Designing a small helical binder for a bacterial decarboxylase

The target is a bacterial 2-oxo-4-hydroxy-4-carboxy-5-ureidoimidazoline decarboxylase, and the site poses a problem of mixed chemistry. Its mostly helical surface sets tryptophan, proline and alanine beside lysine, arginine and glutamate. A binder must cover the nonpolar groups while leaving the charged ones either partnered or in water.

Target sequence: MSLEELNDLPERHAKEAFHNCCAAGTWVRGMVDGRPYSNPTAMLNQSHALWPSLTEEDWLQAFEAHPRIGDIDSLRQKYASTRSLASGEQAGARQAPEELLQRLKVQNDAYLEKFGFIFIVCATGKSAEEMLTLLETRLANSRKMELGNAAREQAKIAELRLEKLV

Starting binder, 79 residues: GVEELKRRVDEIKKDPANFDQYLPALRELGKAAIEADEDLLLISVEFMLQAVERQSPEKAGEAERIAQELQELHREADQ

Predicted starting complex, target first:
């Protein structure tokens, strides 16, 4: 939608639009209250000003809004549009992607069990192999470290969604 | 203490147009947050540094270096 349309939305509809970018209530309220935005940069600046104010509860709320990645069908659906499916070499890779999807499921389940929240990654431009490597690397961290890592990834996702919103 | 640390971070959070003027303070507050095991305060400081990286080209390099230093210190403290 245009920025003018976003600025003119009734509050309930604006909350829904921002909630689709990030589900943290403190962030959504701050973005709605920051209207009208004079340009897209002003909107992004409001978002940057809000992140420091989120509590752990806010971050966990944002994380819970993401679909779990431990379901094989969800992982397969997510990978249906990967660039690797467009290659003729991918006929052999269907078996490798299935084994890789099983590994991702196992490690996503382990991550959720260890930290109490799902693995959050801004996946734009990443292959399944890169995601597995990141997941295994981050699985070794403490929860304290991972709360920060997940928050930073969540903010990247929210920013990309904001850029697509207007 | 921890309450004073929280108060000082909260004061900077209320002045987002000037985050780039607080880099020395953000560095010291981030280090204090690590020492006090205050992960959410550290996250707040890191996001303020990220905002400087995005909004202030002339100070982005310094903000990035401070963020890297805090990440390294956090990793060391976590071991």
């Amino acid at each position: 939608m245009s920025l003018e349309e976003l600025n003119d939305l009734p509050e309930r509809h604006a909350k829904e639009a921002f909630h689709n970018c990030c589900a943290a209530g403190t962030w959504v309220r701050g973005m709605v209250d920051g209207r009208p935005y004079s340009n897209p940069t002003a909107m992004l600046n409001q978002s940057h000003a809000l992140w420091p104010s989120l509590t752990e509860e806010d971050w966990l709320q944002a994380f819970e809004a993401h679909p779990r990645i431990g379901d094989i069908d969800s992982l397969r659906q997510k990978y249906a549009s990967t660039r690797s499916l467009a290659s003729g070499e991918q006929a052999g890779a269907r078996q490798a992607p299935e084994e890789l999807l099983q590994r991702l499921k196992v490690q996503n389940d382990a991550y959720l069990e260890k930290f109490g929240f799902i693995f959050i990654v801004c996946a734009t431009g990443k292959s399944a192999e890169e995601m597995l490597t990141l997941l295994e690397t981050r699985l070794a961290n403490s929860r304290k470290m991972e709360l920060g890592n997940a928050a930073r990834e969540q903010a990247k996702i929210a920013e990309l969604r904001l850029e697509k919103l207007v | 203490g921890v309450e004073e640390l929280k108060r000082r971070v909260d004061e900077i959070k209320k002045d987002p147009a000037n985050f780039d003027q607080y880099l020395p303070a953000l560095r010291e507050l981030g280090k204090a947050a690590i020492e006090a095991d205050e992960d959410l305060l550290l996250i707040s400081v890191e996001f303020m540094l990220q905002a400087v990286e995005r909004q202030s080209p002339e100070k982005a390099g310094e903000a990035e270096r401070i963020a890297q230093e805090l990440q390294e210190l956090h990793r060391e403290a976590d071991q």

All structures and outcomes here are computer predictions, and none has been measured. Each variant is made from, and compared with, the best design so far, called the reference. Every edit is to the binder.

1. With S44L, predicted binding weakens sharply. The serine, in the binder's third helix, lies against target P52 and forms a hydrogen bond to its backbone. Leucine still touches the proline but has no hydroxyl to offer. The lost bond, the extra bulk in a close approach, or both may explain the cost, and serine stays.

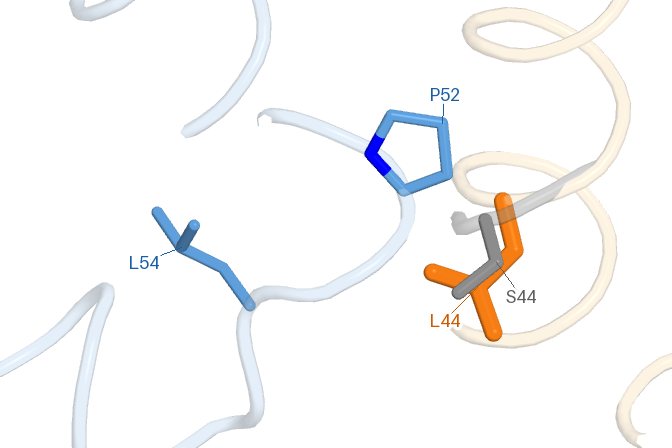
S44L beside target P52 and L54, with the old side chain in gray, the new one in orange and target residues in blue. In every panel, a dashed line is a polar contact in that particular model; only those that persist from model to model count as bonds in the text.

2. D78E is expected to weaken binding. The aspartate, in the fourth helix, hydrogen-bonds to target S142, whereas glutamate rests against target M145. Contacts also change elsewhere: binder K13 and D39 gain hydrogen bonds to the target backbone, while binder F47 loses target A151 and R152. The charge is unchanged, so the longer reach probably fits less well. The edit is dropped.

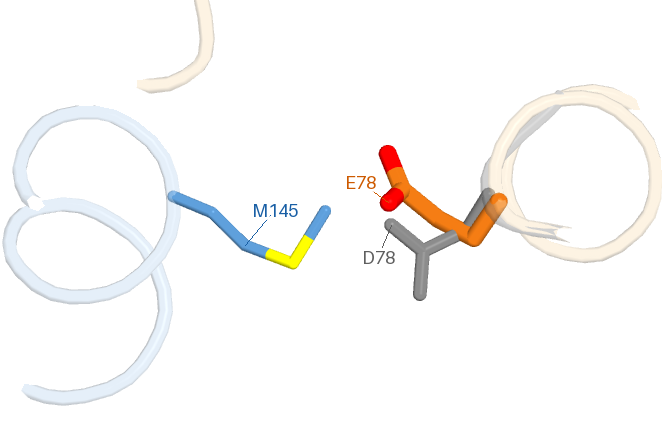
D78E near target M145, with the old binder laid onto the new pose.

3. The variant combining S44L and R54Y, assessed against the target, shows a large loss in predicted affinity. In the reference, S44 bonds to the backbone of target P52, and R54, also in the third helix, lies against target H48 and forms a salt bridge with target E159. The variant cannot be placed reliably, so its contacts are unknown. Since S44L is already very costly alone, the result says little about tyrosine. Neither edit is kept.

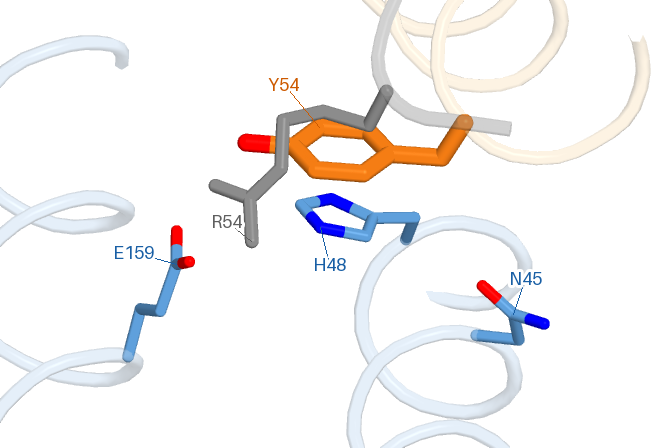
R54Y with target N45, H48 and E159.

4. The predicted outcome of R54K is a gain in binding to the target. Lysine keeps the positive charge and the contact with target H48, although the salt bridge to target E159 is absent from this model. The contacts do not explain the gain; perhaps the slimmer side chain is easier to accommodate than arginine's broad guanidinium group. This variant becomes the reference.

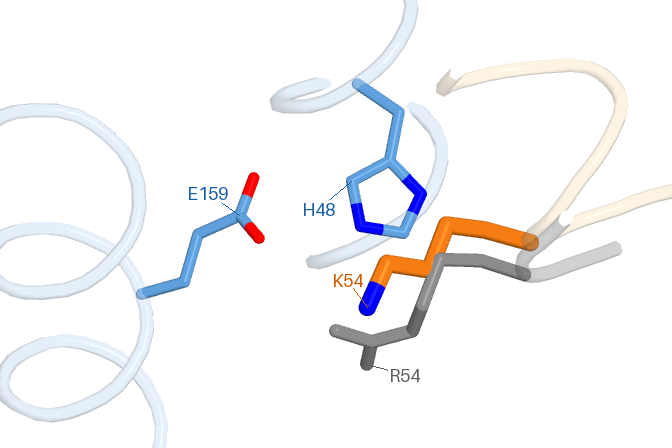
R54K with target H48 and E159.

5. With F19Y, computed binding weakens. The phenylalanine, in the second helix, rests against target P52, while tyrosine only grazes target A49 and P52. In this setting the added hydroxyl seems to cost the ring its nonpolar contact without finding a polar partner in return. The reference keeps phenylalanine.

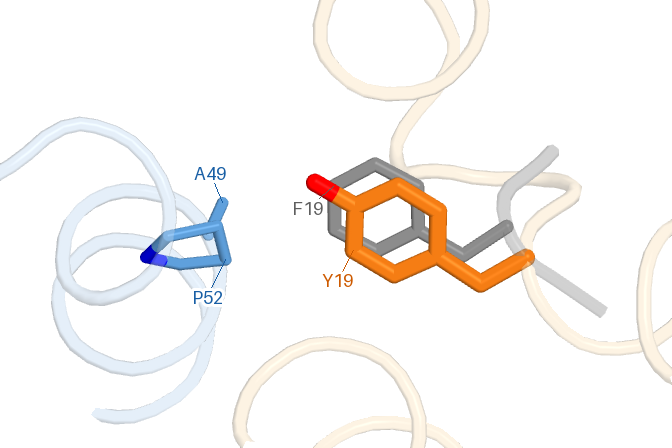
F19Y with target A49 and P52.

6. F47L is expected to weaken binding greatly. From the third helix, the phenylalanine ring reaches target W51, P52, W59, A151, R152 and A155, a largely nonpolar patch. Leucine retains only W51 and A155, and the binder shifts on the target. New contacts form, including a salt bridge from binder D39 to target K144, but binder K13 and P16 leave target P52 and A49. The smaller side chain apparently fills the patch poorly in this arrangement, and the variant is set aside.

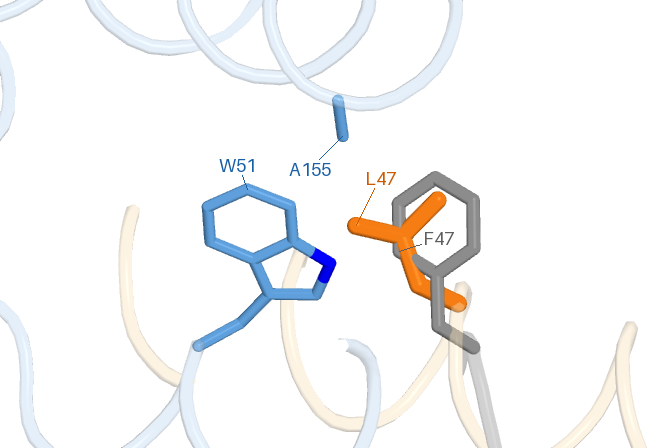
F47L with target W51 and A155, the old binder laid onto the new pose.

7. Variant K54Q shows a loss in predicted affinity. Glutamine lies against target H48 much as lysine does, and binder D37 gains a contact with target K144, so lost packing is not the evident cause. The edit does remove a positive charge near target E159, which may be useful even without a direct salt bridge. Lysine stays.

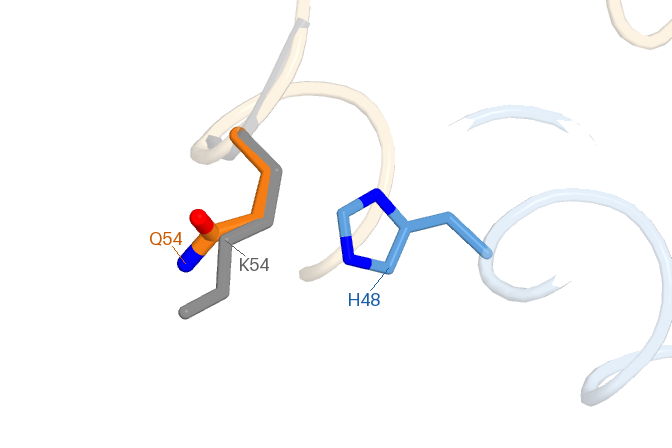
K54Q beside target H48.

8. The modelled outcome of M48R is a large loss of binding. Both side chains reach target P52 from the third helix, but with arginine, binder K13 loses P52, binder P16 loses target A49, and binder F47 loses target R152. A bulky, charged group is probably a poor substitute for methionine against a proline ring, and it seems to unsettle the neighboring contacts. The edit is discarded.

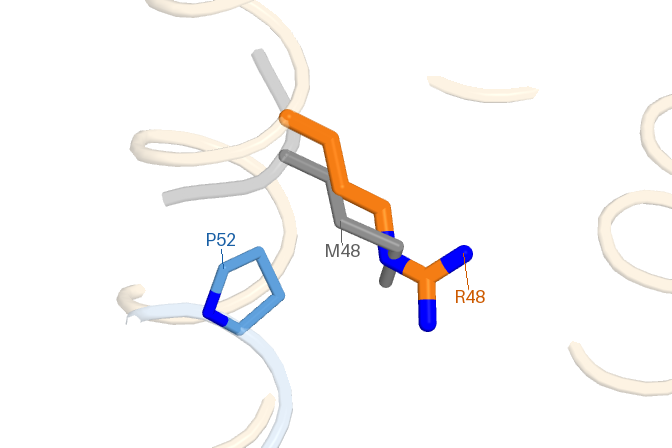
M48R beside target P52.

9. With Q71N, predicted binding holds steady. The glutamine, in the fourth helix, only brushes target R152, and the shorter asparagine makes similarly faint contact with target M145 and R152. An amide at the margin of the interface appears to contribute little at either length. The reference is unchanged.

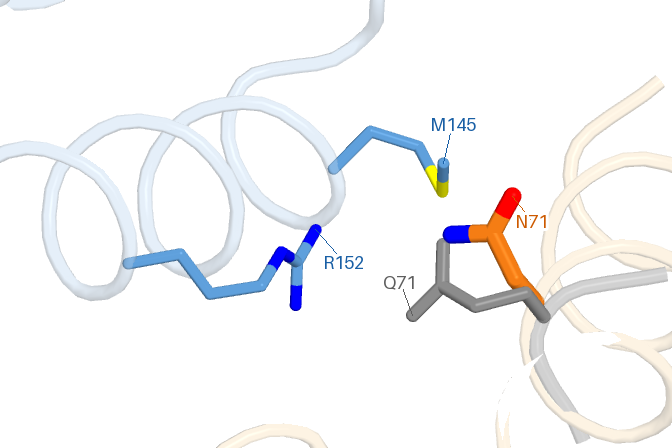
Q71N with target M145 and R152.

10. F19Y and F47L together are expected to improve binding, although each is unfavorable alone. Y19 trades the phenylalanine's contact with target P52 for target H48, lying against it and hydrogen-bonding to its backbone. L47 covers less than the ring it replaces but holds target W51, W59 and R152. Binder K13 gains a hydrogen bond to target S53 and binder P16 reaches target N45, while some contacts lapse, including that of binder K54 with H48. Plausibly the smaller leucine lets the binder settle where the tyrosine hydroxyl finds a partner. The gain belongs to the pair, and both edits enter the reference.

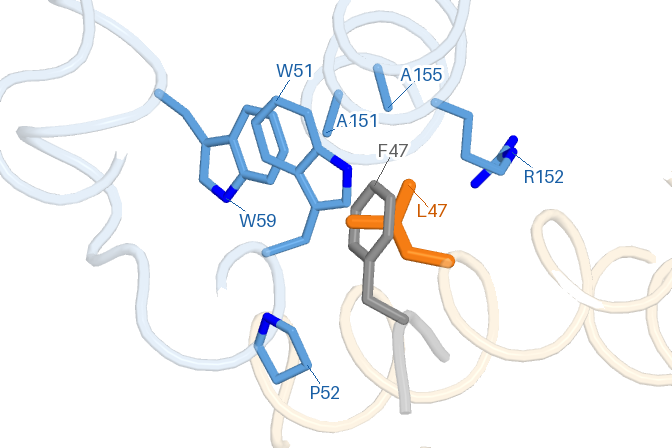
F47L with target W51, P52, W59, A151, R152 and A155.

11. Variant Q55N shows no real change in computed affinity. At this position in the third helix, glutamine skims target N45 and H48, and asparagine skims only H48. Shortening a side chain so lightly engaged seems to cost little, and the reference keeps glutamine.

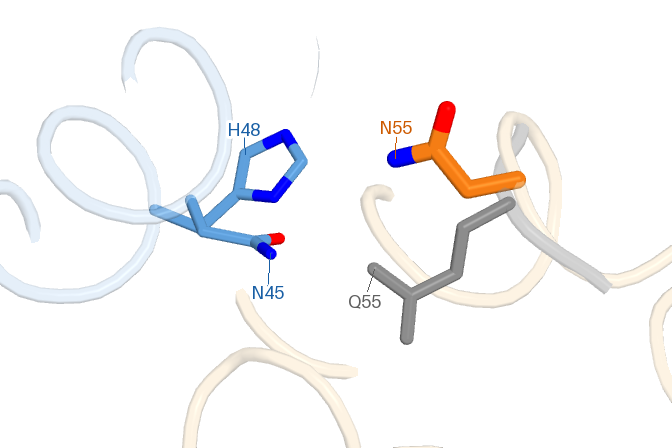
Q55N with target N45 and H48.

12. The predicted outcome of L47D is a large loss of binding. Leucine sits against target W51, W59 and R152, whereas the aspartate variant yields no dependable model of the complex. A short carboxylate would cover the tryptophans poorly and be costly to withdraw from water, and the nearby arginine apparently cannot compensate. Leucine stays.

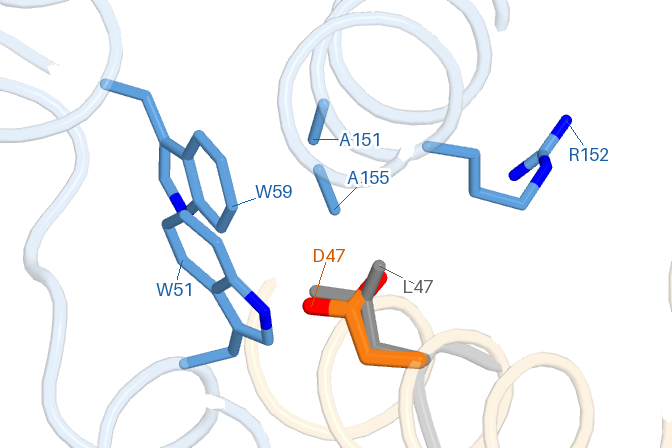
L47D with target W51, W59, A151, R152 and A155, the variant laid onto the earlier design's pose.

13. With L40E, modelled binding is essentially unchanged. The leucine, in the third helix, touches target T55 and E56. Glutamate keeps the T55 contact and hydrogen-bonds to the backbone of E56, while binder P16 gains target H48. The new bond may offset the lost nonpolar surface and the approach of two negative charges. With no net advantage, the edit is not adopted.

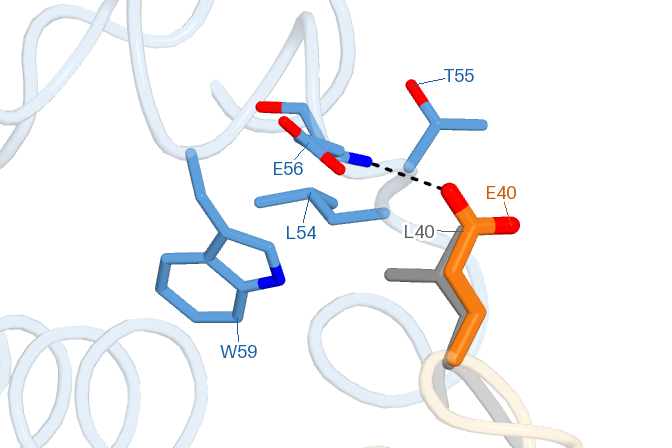
L40E with target L54, T55, E56 and W59.

14. Y19W is expected to weaken binding severely. Tyrosine lies against target H48 and bonds to its backbone, but tryptophan makes no lasting contact with the target. Binder K13 also loses target P52 and S53, and binder P16 loses target N45. The larger ring system probably cannot reproduce the tyrosine's fit or its hydrogen bond, and this side of the interface loosens. Tyrosine is retained.

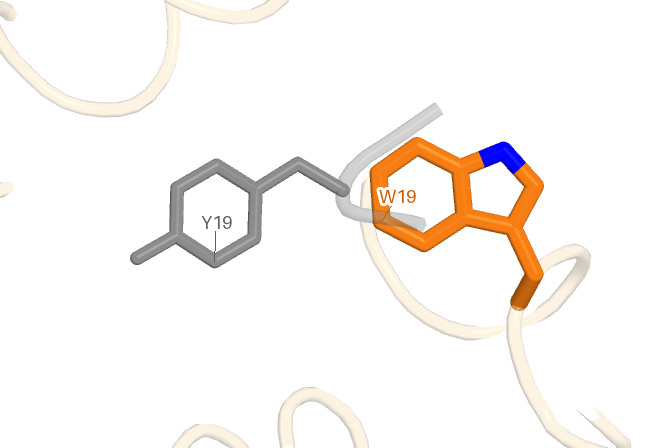
Y19W, with the old binder laid onto the new pose and no target residue close enough to be drawn.

15. Variant I43K shows a loss in predicted affinity. The isoleucine, in the third helix, covers target L147 and G148, while lysine keeps only G148. Binder L40 also loses target T55, and binder K54 loses a salt bridge that it makes with target E159 in the current reference. A branched hydrocarbon likely suits this nonpolar surface better than a flexible, charged chain. The edit is dropped.

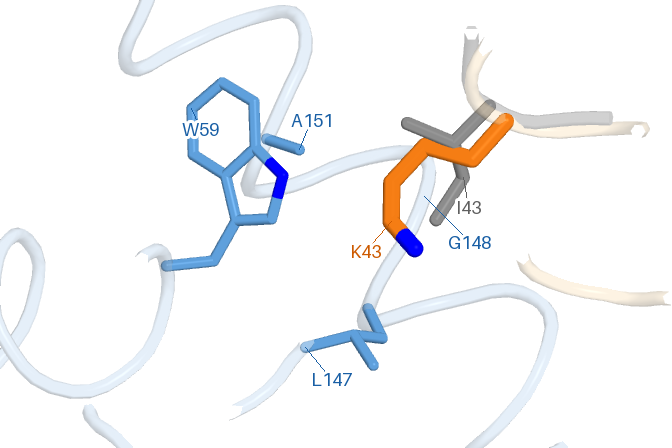
I43K with target W59, L147, G148 and A151.

16. The computed outcome of D39G is no real change in binding to the target. The aspartate, in the third helix, touches target K144, and glycine has no persistent contact. Despite the opposite charges, this pairing seems to add little, perhaps because water competes for both groups. The reference stands.

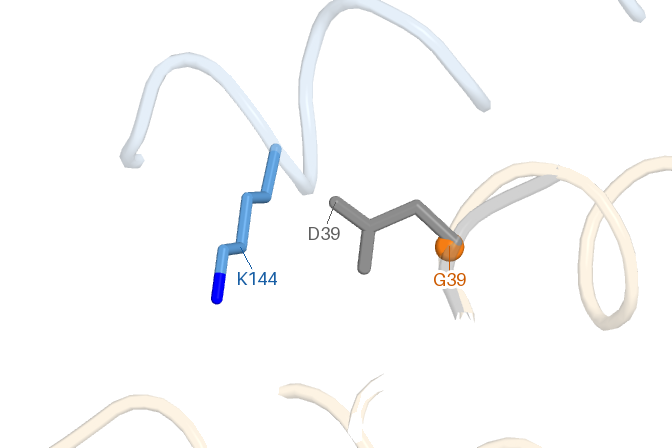
D39G near target K144.

17. With E46D, predicted binding stays about level. Both acids reach from the third helix to lie against target R152 and form a salt bridge with it, so the flexible arginine appears to accept either length. The bridge from binder K54 to target E159 disappears without evident cost, which suggests that it is not essential. Glutamate is kept.

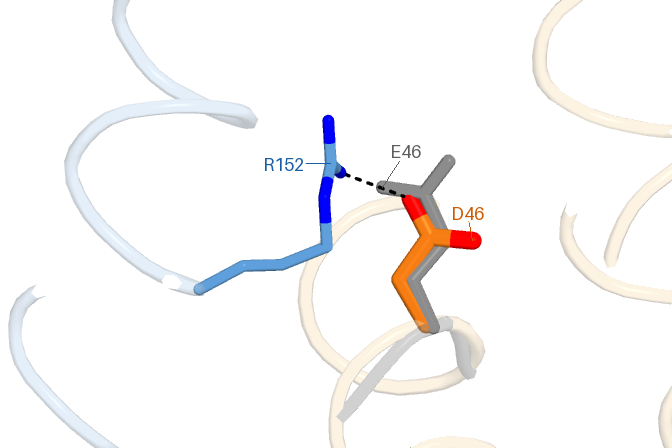
E46D with target R152.

The best design overall is variant 10, which carries R54K, F19Y and F47L. Its predicted binding is far better than that of the starting design, and its interface is modelled with confidence.

Final sequence: GVEELKRRVDEIKKDPANYDQYLPALRELGKAAIEADEDLLLISVELMLQAVEKQSPEKAGEAERIAQELQELHREADQ

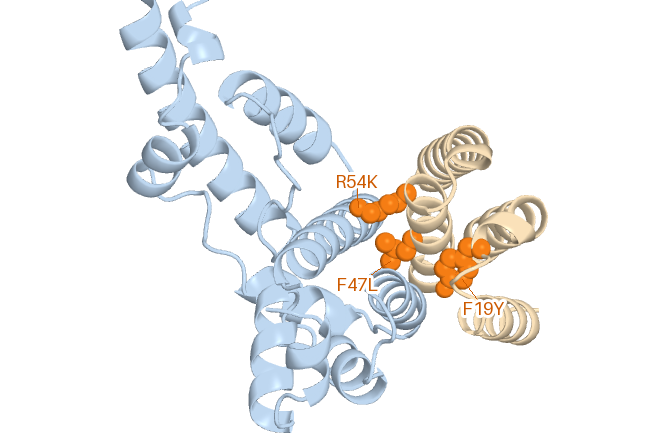
The final complex, with the target in pale blue, the binder in pale orange and the side chains that differ from the start as orange spheres.

Against this target, the predictions favor a nonpolar center carried by the binder's third helix. Position 47 needs a hydrophobic side chain against target W51 and W59, isoleucine suits position 43 over target L147 and G148, and methionine suits position 48 against target P52. The charged replacements tried at these positions all lower predicted affinity. At position 44, serine is much preferred to leucine; since it touches P52 without its original hydrogen bond in the final model, its small size may be what matters.

Positions 19 and 47 are best chosen together. Tyrosine, bonded to the backbone of target H48, is favored when paired with leucine, whereas either edit without the other is to be avoided, as is tryptophan at position 19.

Around this center, the predictions favor lysine over arginine or glutamine at position 54, facing target E159 and E163, and aspartate over glutamate at position 78, bonded to target S142. Either acid serves at position 46 opposite target R152, and positions 39, 40, 55 and 71 tolerate the replacements tried. The computed preference is for a close nonpolar fit in the middle, well-placed hydrogen bonds beside it, and charge kept to the rim.